The binder covered a face of the addiction module toxin RelE, from Oedothorax gibbosus, made up of a helix bearing two tyrosines, the loops around it and a neighbouring strand rich in basic side chains. The starting design was a 69-residue minibinder that met this surface mainly through its N-terminus, third strand and second helix. All structures and effects on binding were computed, resting on how a prediction judged the interface, and none was measured.

Target sequence: MIIVKTKSFEAKYNKFSSIKRFKEYVDYKLTLIENNEIINSKPFTGDHIPKGINIRITRIHEKYRLLYVVLEFVGKTVVSLIDRDHAYGNKKYMPYVKELIEQVNIEKENCQNSKRKRK

Starting design: SLNDLSDEELEALYEEAKSELKENGEVTIGRDGKDYYVKVKGEEEPESNYDLAEIVELAFFYLRKIAAQ

Predicted complex (target, then binder):
């Protein structure tokens, strides 16, 4: 499973890397995803999520959450980091979800183009 | 998946992981009311406010880290 990181993931990962165990907990979740191992997660529901895109949310420390979408047939998982307050705040999740969906669509198009090129 | 386990199955995994961590002694997990915590040897404060499924997953993280030493 290949990890695809959004810009907001990279920004928050770097911003919070000095918080005790934050980097270790994020890296652990990414390792589980890469190895197709079990993750304690739940469906993330919200406005403007297209049908067929299944966003999942899992805990990173007390104040952070990992959002992710598994693209099983593409062999990729798109990941983002979000503050807990933004994940559960009224519409505060929208920029992160929009970014995640945009990246999911890019990865699907790249996979479709690769399949045509191999043919 | 941990998401698919019953509360009874999760409680069994919790107790097993707690016992294995106790044998090692570097990390302790426990319960305080409805919430769960993890305490790392040498640190003053526990990490708290975990639910059952969360503390089981975290316990597996520490067991893997210990096994890799």
């Amino acid at each position: 499973m290949i990890i695809v990181k959004t810009k907001s993931f990279e920004a928050k990962y770097n911003k919070f890397s000095s918080i005790k165990r934050f980097k270790e907990y994020v890296d652990y979740k990414l390792t589980l995803i890469e190895n197709n191992e079990i993750i304690n997660s739940k469906p993330f529901t919200g406005d403007h999520i297209p049908k067929g895109i299944n966003i999942r949310i899992t805990r990173i420390h007390e104040k952070y959450r990992l959002l992710y979408v598994v693209l099983e047939f593409v062999g990729k998982t798109v990941v983002s980091l979000i503050d807990r307050d933004h994940a559960y705040g009224n519409k505060k999740y929208m920029p992160y979800v929009k970014e995640l969906i945009e990246q999911v669509n890019i990865e699907k198009e790249n996979c479709q183009n690769s399949k045509r090129k191999r043919k | 998946s941990l998401n698919d386990l019953s509360d009874e199955e999760l409680e069994a995994l919790y107790e097993e992981a707690k016992s294995e961590l106790k044998e090692n002694g570097e990390v302790t997990i426990g319960r305080d009311g409805k919430d769960y915590y993890v305490k790392v040897k040498g640190e003053e404060e526990p990490e708290s406010n975990y639910d059952l499924a969360e503390i089981v997953e975290l316990a597996f993280f520490y067991l893997r880290k210990i096994a890799a030493q």

Each variant was built on, and compared with, the best design up to that point, called the working design. Swaps always refer to binder residues.

## Variant 1: E43L+E57M+L58H

E43L+E57M+L58H was worth a look because it greatly impaired predicted binding. In the starting design, loop residue E43 formed salt bridges with target K20 and R21, while on the second helix E57 paired with target K29 and L58 rested against target Y25. The variant could not be placed reliably on the target. Removing two acids from a basic surface was a plausible cause, but no swap could be singled out.

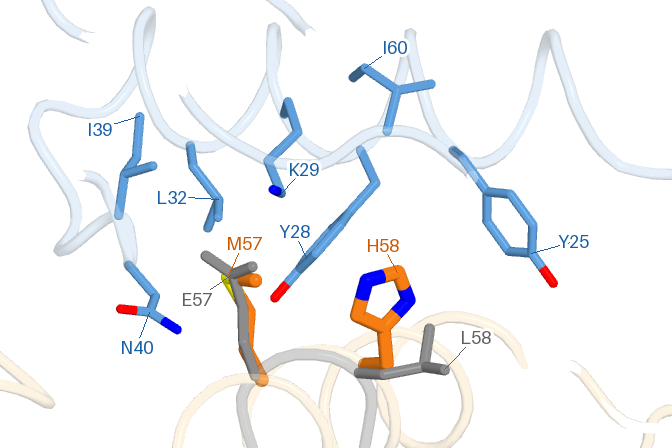
E57M and L58H near target Y25, K29 and N40, with old side chains in gray, new ones in orange and target residues in blue. These views use one predicted model apiece and draw its polar contacts as dashes; only those that persist from model to model count as bonds in the text.

## Variant 2: S1A+E43I+F61A

The thing to know about S1A+E43I+F61A was that it sharply weakened the modelled interaction. The terminal S1 had touched target I38, E43 had held its two salt bridges, and helical F61 had lain against target Y25 and Y28. No dependable pose emerged, perhaps because an ionic anchor and an aromatic one disappeared together.

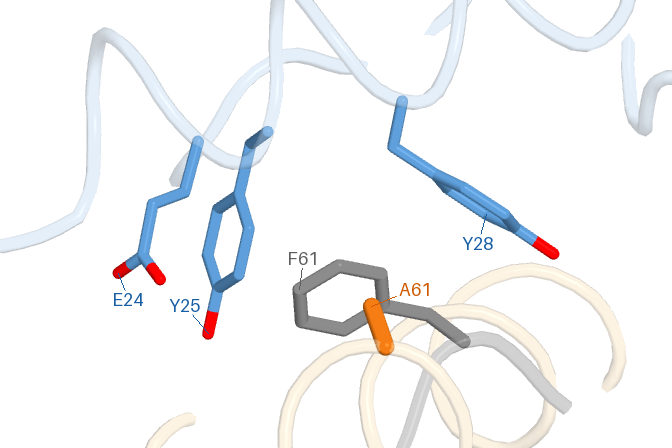
F61A, overlaid on the earlier pose, with target E24, Y25 and Y28.

## Variant 3: Y50D

Compared with the working design, Y50D produced looser predicted binding. The loop tyrosine had leaned on target R59. An aspartate could in principle pair with that arginine, but the placement of this variant was too uncertain to show it, and the starting design was retained.

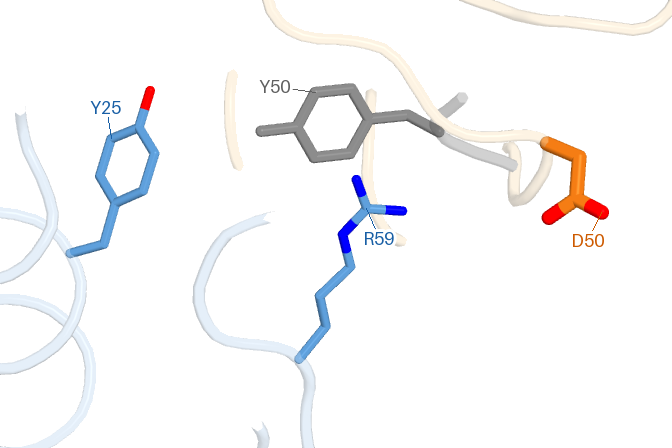
Y50D, overlaid on the earlier pose, with target Y25 and R59.

## Variant 4: S48R+D51E+E57Q

S48R+D51E+E57Q merited attention because it improved predicted binding. On the third strand, R48 kept the serine's backbone hydrogen bond to target R59. Loop residue D51 had made no steady contact, whereas the longer E51 reached target K42 in a salt bridge. Q57 traded the salt bridge with target K29 for a hydrogen bond, kept its hold on target N40 and added contacts with target Y28, I38 and I39. An amide both donates and accepts hydrogen bonds, which may have suited the exposed backbone there. The credit could not be divided, and all three swaps entered the working design.

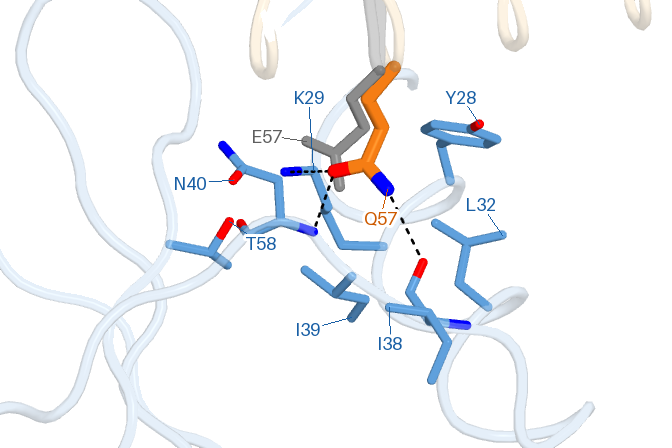
E57Q with target Y28, K29, I38, I39 and N40.

## Variant 5: E47D

The main point about E47D was that it greatly weakened the computed interaction. From the third strand, E47 had formed a salt bridge with target R21 and both hydrogen-bonded to and lain against target Y25. The shorter D47 paired with target R59 instead and sat near the like charge of target E62, while binder V40 gained contact with target R21. Since the charge was unchanged, the reach of glutamate appeared to matter.

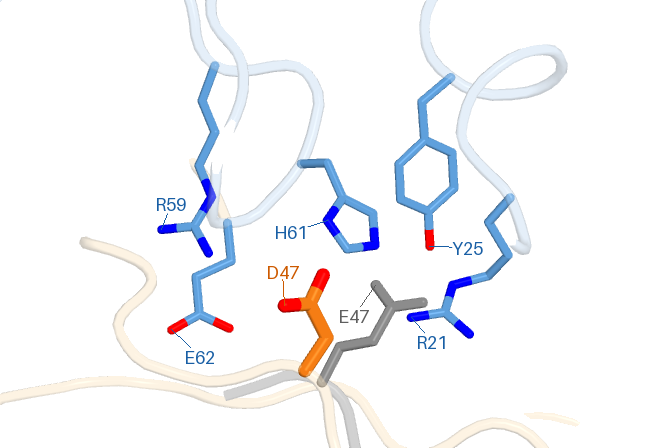
E47D with target R21, Y25, R59 and E62.

## Variant 6: E51F

Set against the working design, E51F gave much looser predicted binding. It removed the recently acquired salt bridge to target K42, and the binder found no convincing position. A bulky, uncharged ring was probably a poor partner for this polar patch.

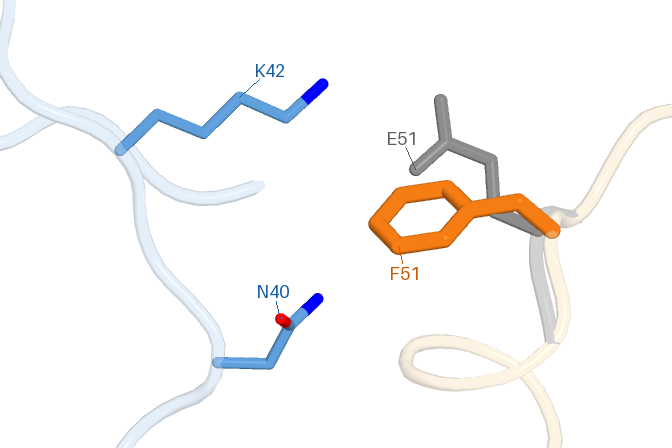
E51F, overlaid on the earlier pose, with target N40 and K42.

## Variant 7: Y50D

Y50D, now alongside S48R+D51E+E57Q, deserved a look because it greatly improved predicted binding. Where the tyrosine had only rested on target R59, D50 formed a salt bridge. That arginine lost its backbone hydrogen bonds with binder R48 and N49 and its salt bridge with binder E54, while binder S1 and L2 gained hydrogen bonds to the backbone of target I39. The swap was carried forward. Its opposite result in variant 3 showed that its value depended on the other swaps, possibly because they steadied a pose in which the aspartate could meet the arginine.

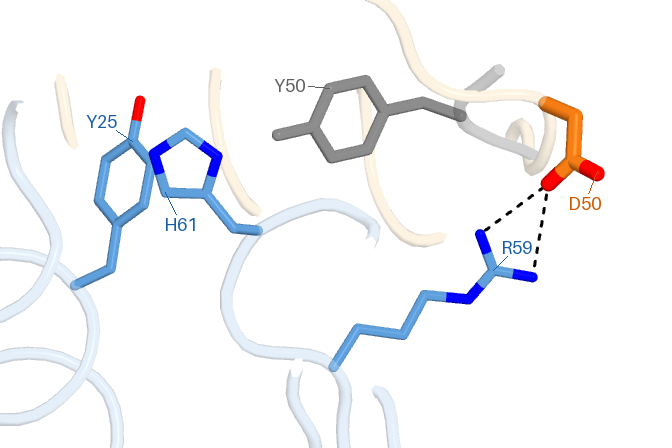
Y50D with target Y25, R59 and H61.

## Variant 8: Y62V

The thing to note about Y62V was that it severely weakened the predicted interaction. Y62, on the second helix, had hydrogen-bonded to target R21 and Y25 and pressed against the arginine. With valine, the arrangement of the complex became uncertain. A short, branched side chain lacks both a ring and a polar group, and is also less favourable in a helix, any of which might have contributed.

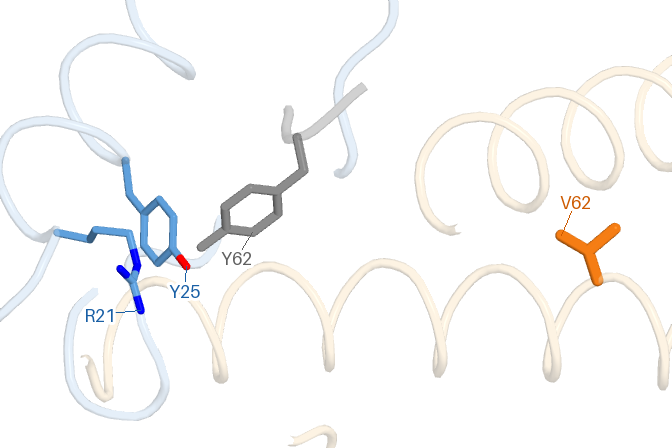
Y62V, overlaid on the earlier pose, with target R21 and Y25.

## Variant 9: L58W

Relative to the working design, L58W produced looser modelled binding. Leucine had contacted target Y25, and tryptophan touched both that residue and target Y28. The contacts alone did not explain the decline, although the larger ring may have crowded the meeting of the two helices.

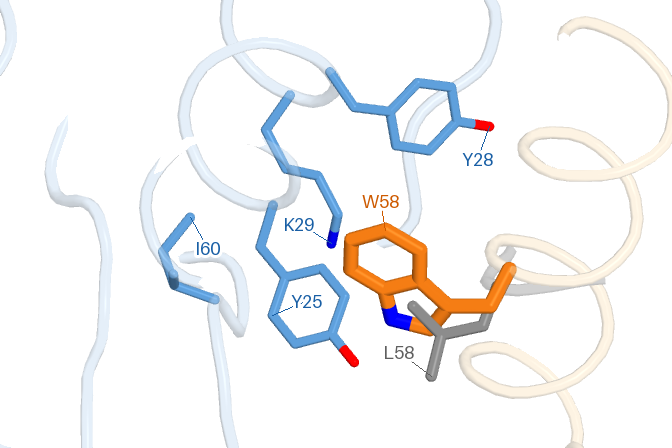
L58W with target Y25, Y28 and K29.

## Variant 10: F61T

F61T was of interest because it badly impaired predicted binding. F61 had spread across target E24, Y25 and Y28, with a backbone hydrogen bond to the last. The threonine variant yielded no trustworthy pose, suggesting that a small polar side chain could not replace a broad hydrophobic face against the tyrosines.

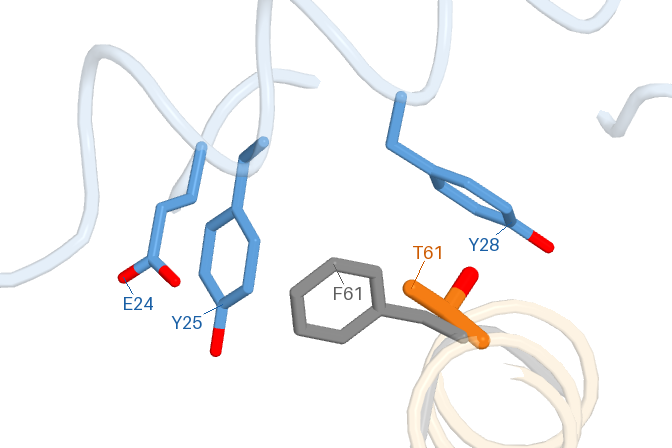
F61T, overlaid on the earlier pose, with target E24, Y25 and Y28.

## Variant 11: E43F

The essential point about E43F was that it greatly weakened the computed interaction. Phenylalanine could not reproduce the glutamate's salt bridges with target K20 and R21, and the binder's position was left unresolved. This agreed with variants 1 and 2, which also made the site hydrophobic, and with a single swap it pointed more directly to a need for the acid.

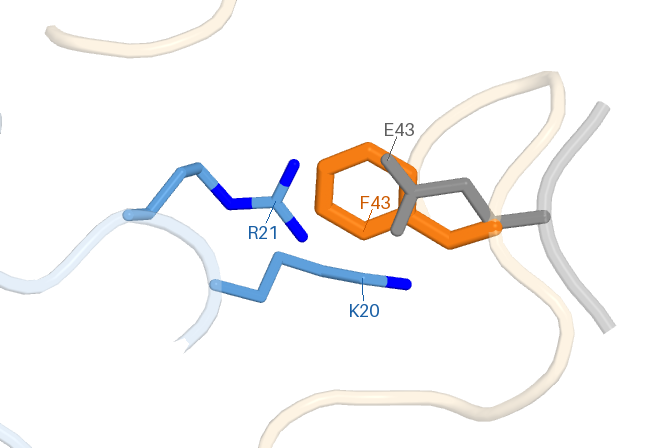
E43F, overlaid on the earlier pose, with target K20 and R21.

## Variant 12: R64G

Compared with the working design, R64G produced about equivalent predicted binding. Late in the second helix, R64 had paired with target E37, whereas glycine made no lasting contact. Binder Y62 gained packing against target Y25, and binder F61 lost its backbone hydrogen bond to target Y28. The salt bridge seemed dispensable, but the swap offered no advantage and was not kept.

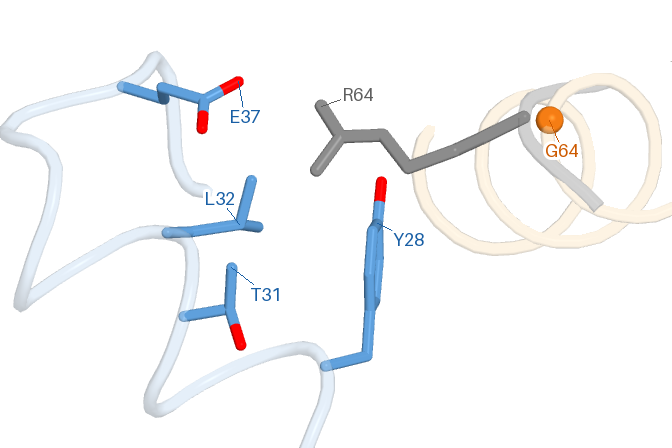
R64G with target Y28, T31, L32 and E37.

## Variant 13: Q57Y

Q57Y was worth examining because it strongly impaired predicted binding. Glutamine had nestled among target Y28, K29, I39 and N40, hydrogen-bonding to the tyrosine and to the asparagine's backbone. No reliable complex was obtained with the swap, probably because a rigid ring fitted this enclosed site poorly and could not copy the amide's bonds.

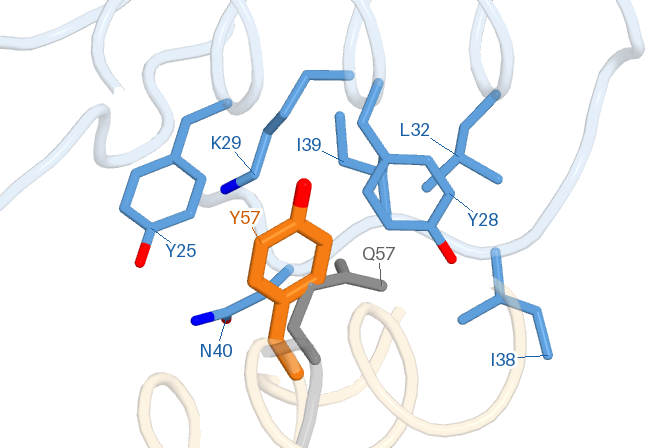
Q57Y with target Y28, K29, I39 and N40.

## Variant 14: Y62H

The thing to know about Y62H was that it strengthened the modelled interaction. Histidine only grazed target R21 and Y25, to which tyrosine had hydrogen-bonded, so the contacts did not account for the gain. Taken with Y62V, the result suggested that a polar ring suited the position even without those bonds. H62 joined the working design.

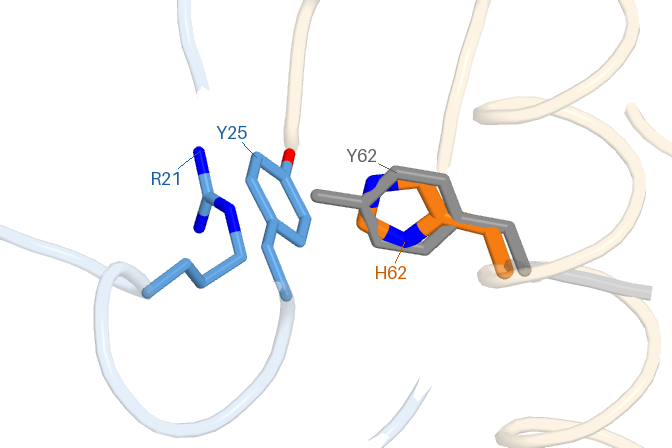
Y62H with target R21 and Y25.

## Variant 15: E51S+A53I+Q57E

Measured against the working design in the prediction, E51S+A53I+Q57E gave far looser binding. E51 had by then bridged target K42 and R59 and hydrogen-bonded to target N40, which helical A53 and Q57 also touched. The variant had no well-defined pose. Disturbing three neighbours of that asparagine at once may have been responsible, though their separate effects remained unknown.

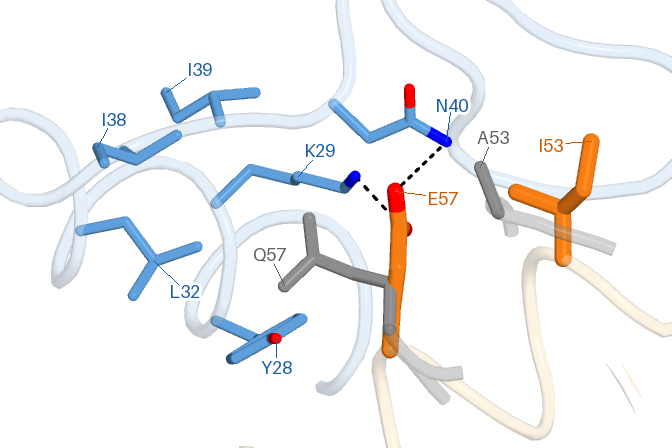
Q57E and A53I with target Y28, K29, I39 and N40.

## Variant 16: F61Y

F61Y repaid attention because it greatly impaired predicted binding. Tyrosine preserved the packing against target E24, Y25 and Y28 and added a hydrogen bond to the glutamate, but lacked the backbone bond to target Y28. Binder N49 and H62 gained contacts, while binder S1 and L2 lost some with target I38, I39 and S41. The added hydroxyl may have shifted the binder enough to loosen its N-terminus.

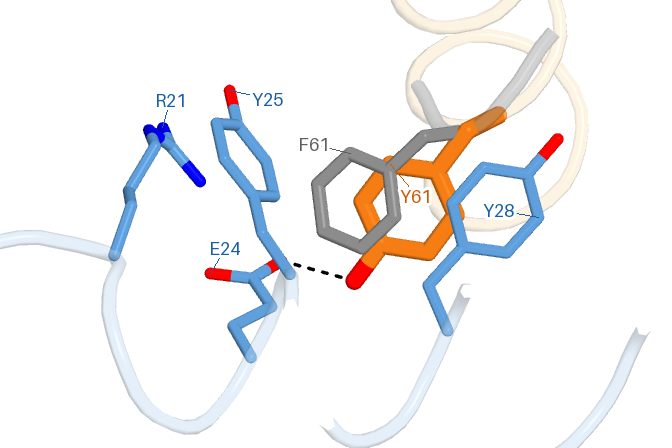
F61Y with target R21, E24, Y25 and Y28.

## The final design and the target's preferences

The best design overall was variant 14, carrying S48R+Y50D+D51E+E57Q+Y62H. Its interface was predicted with confidence, and its computed binding was far better than that of the starting design.

Final design: SLNDLSDEELEALYEEAKSELKENGEVTIGRDGKDYYVKVKGEEEPERNDELAEIVQLAFFHLRKIAAQ

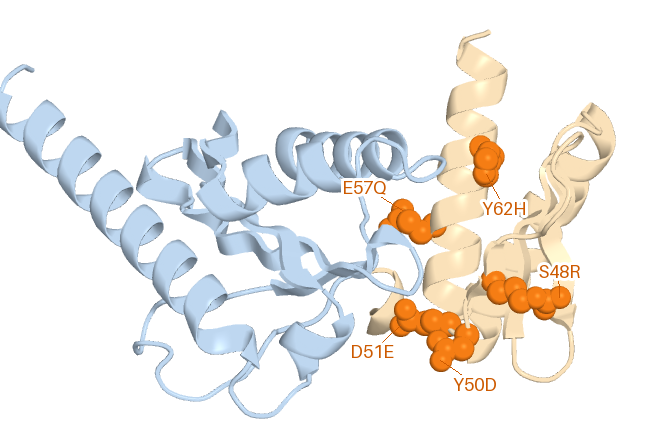
The final complex, with the target in pale blue, the binder in pale orange and the side chains that differ from the start as orange spheres.

The predictions favoured acids facing the target's basic residues: binder E43 against target K20 and R21, a full-length glutamate at binder position 47 for target R21 and Y25, and binder E51 between target K42 and R59. Binder D50 also paired with target R59, but helped only once S48R+D51E+E57Q was present. On the second helix, they favoured glutamine at 57, leucine at 58 and phenylalanine at 61, fitted around target Y25 and Y28, and histidine at 62. The binder's N-terminus lay along target I38 to S41, although it was never varied alone, and the salt bridge from binder R64 appeared optional.

The changes to avoid, on these predictions, were hydrophobic replacements at binder positions 43 and 51, a shorter acid at 47, large rings at 57 and 58, valine at 62, and either shrinking F61 or adding a hydroxyl to it.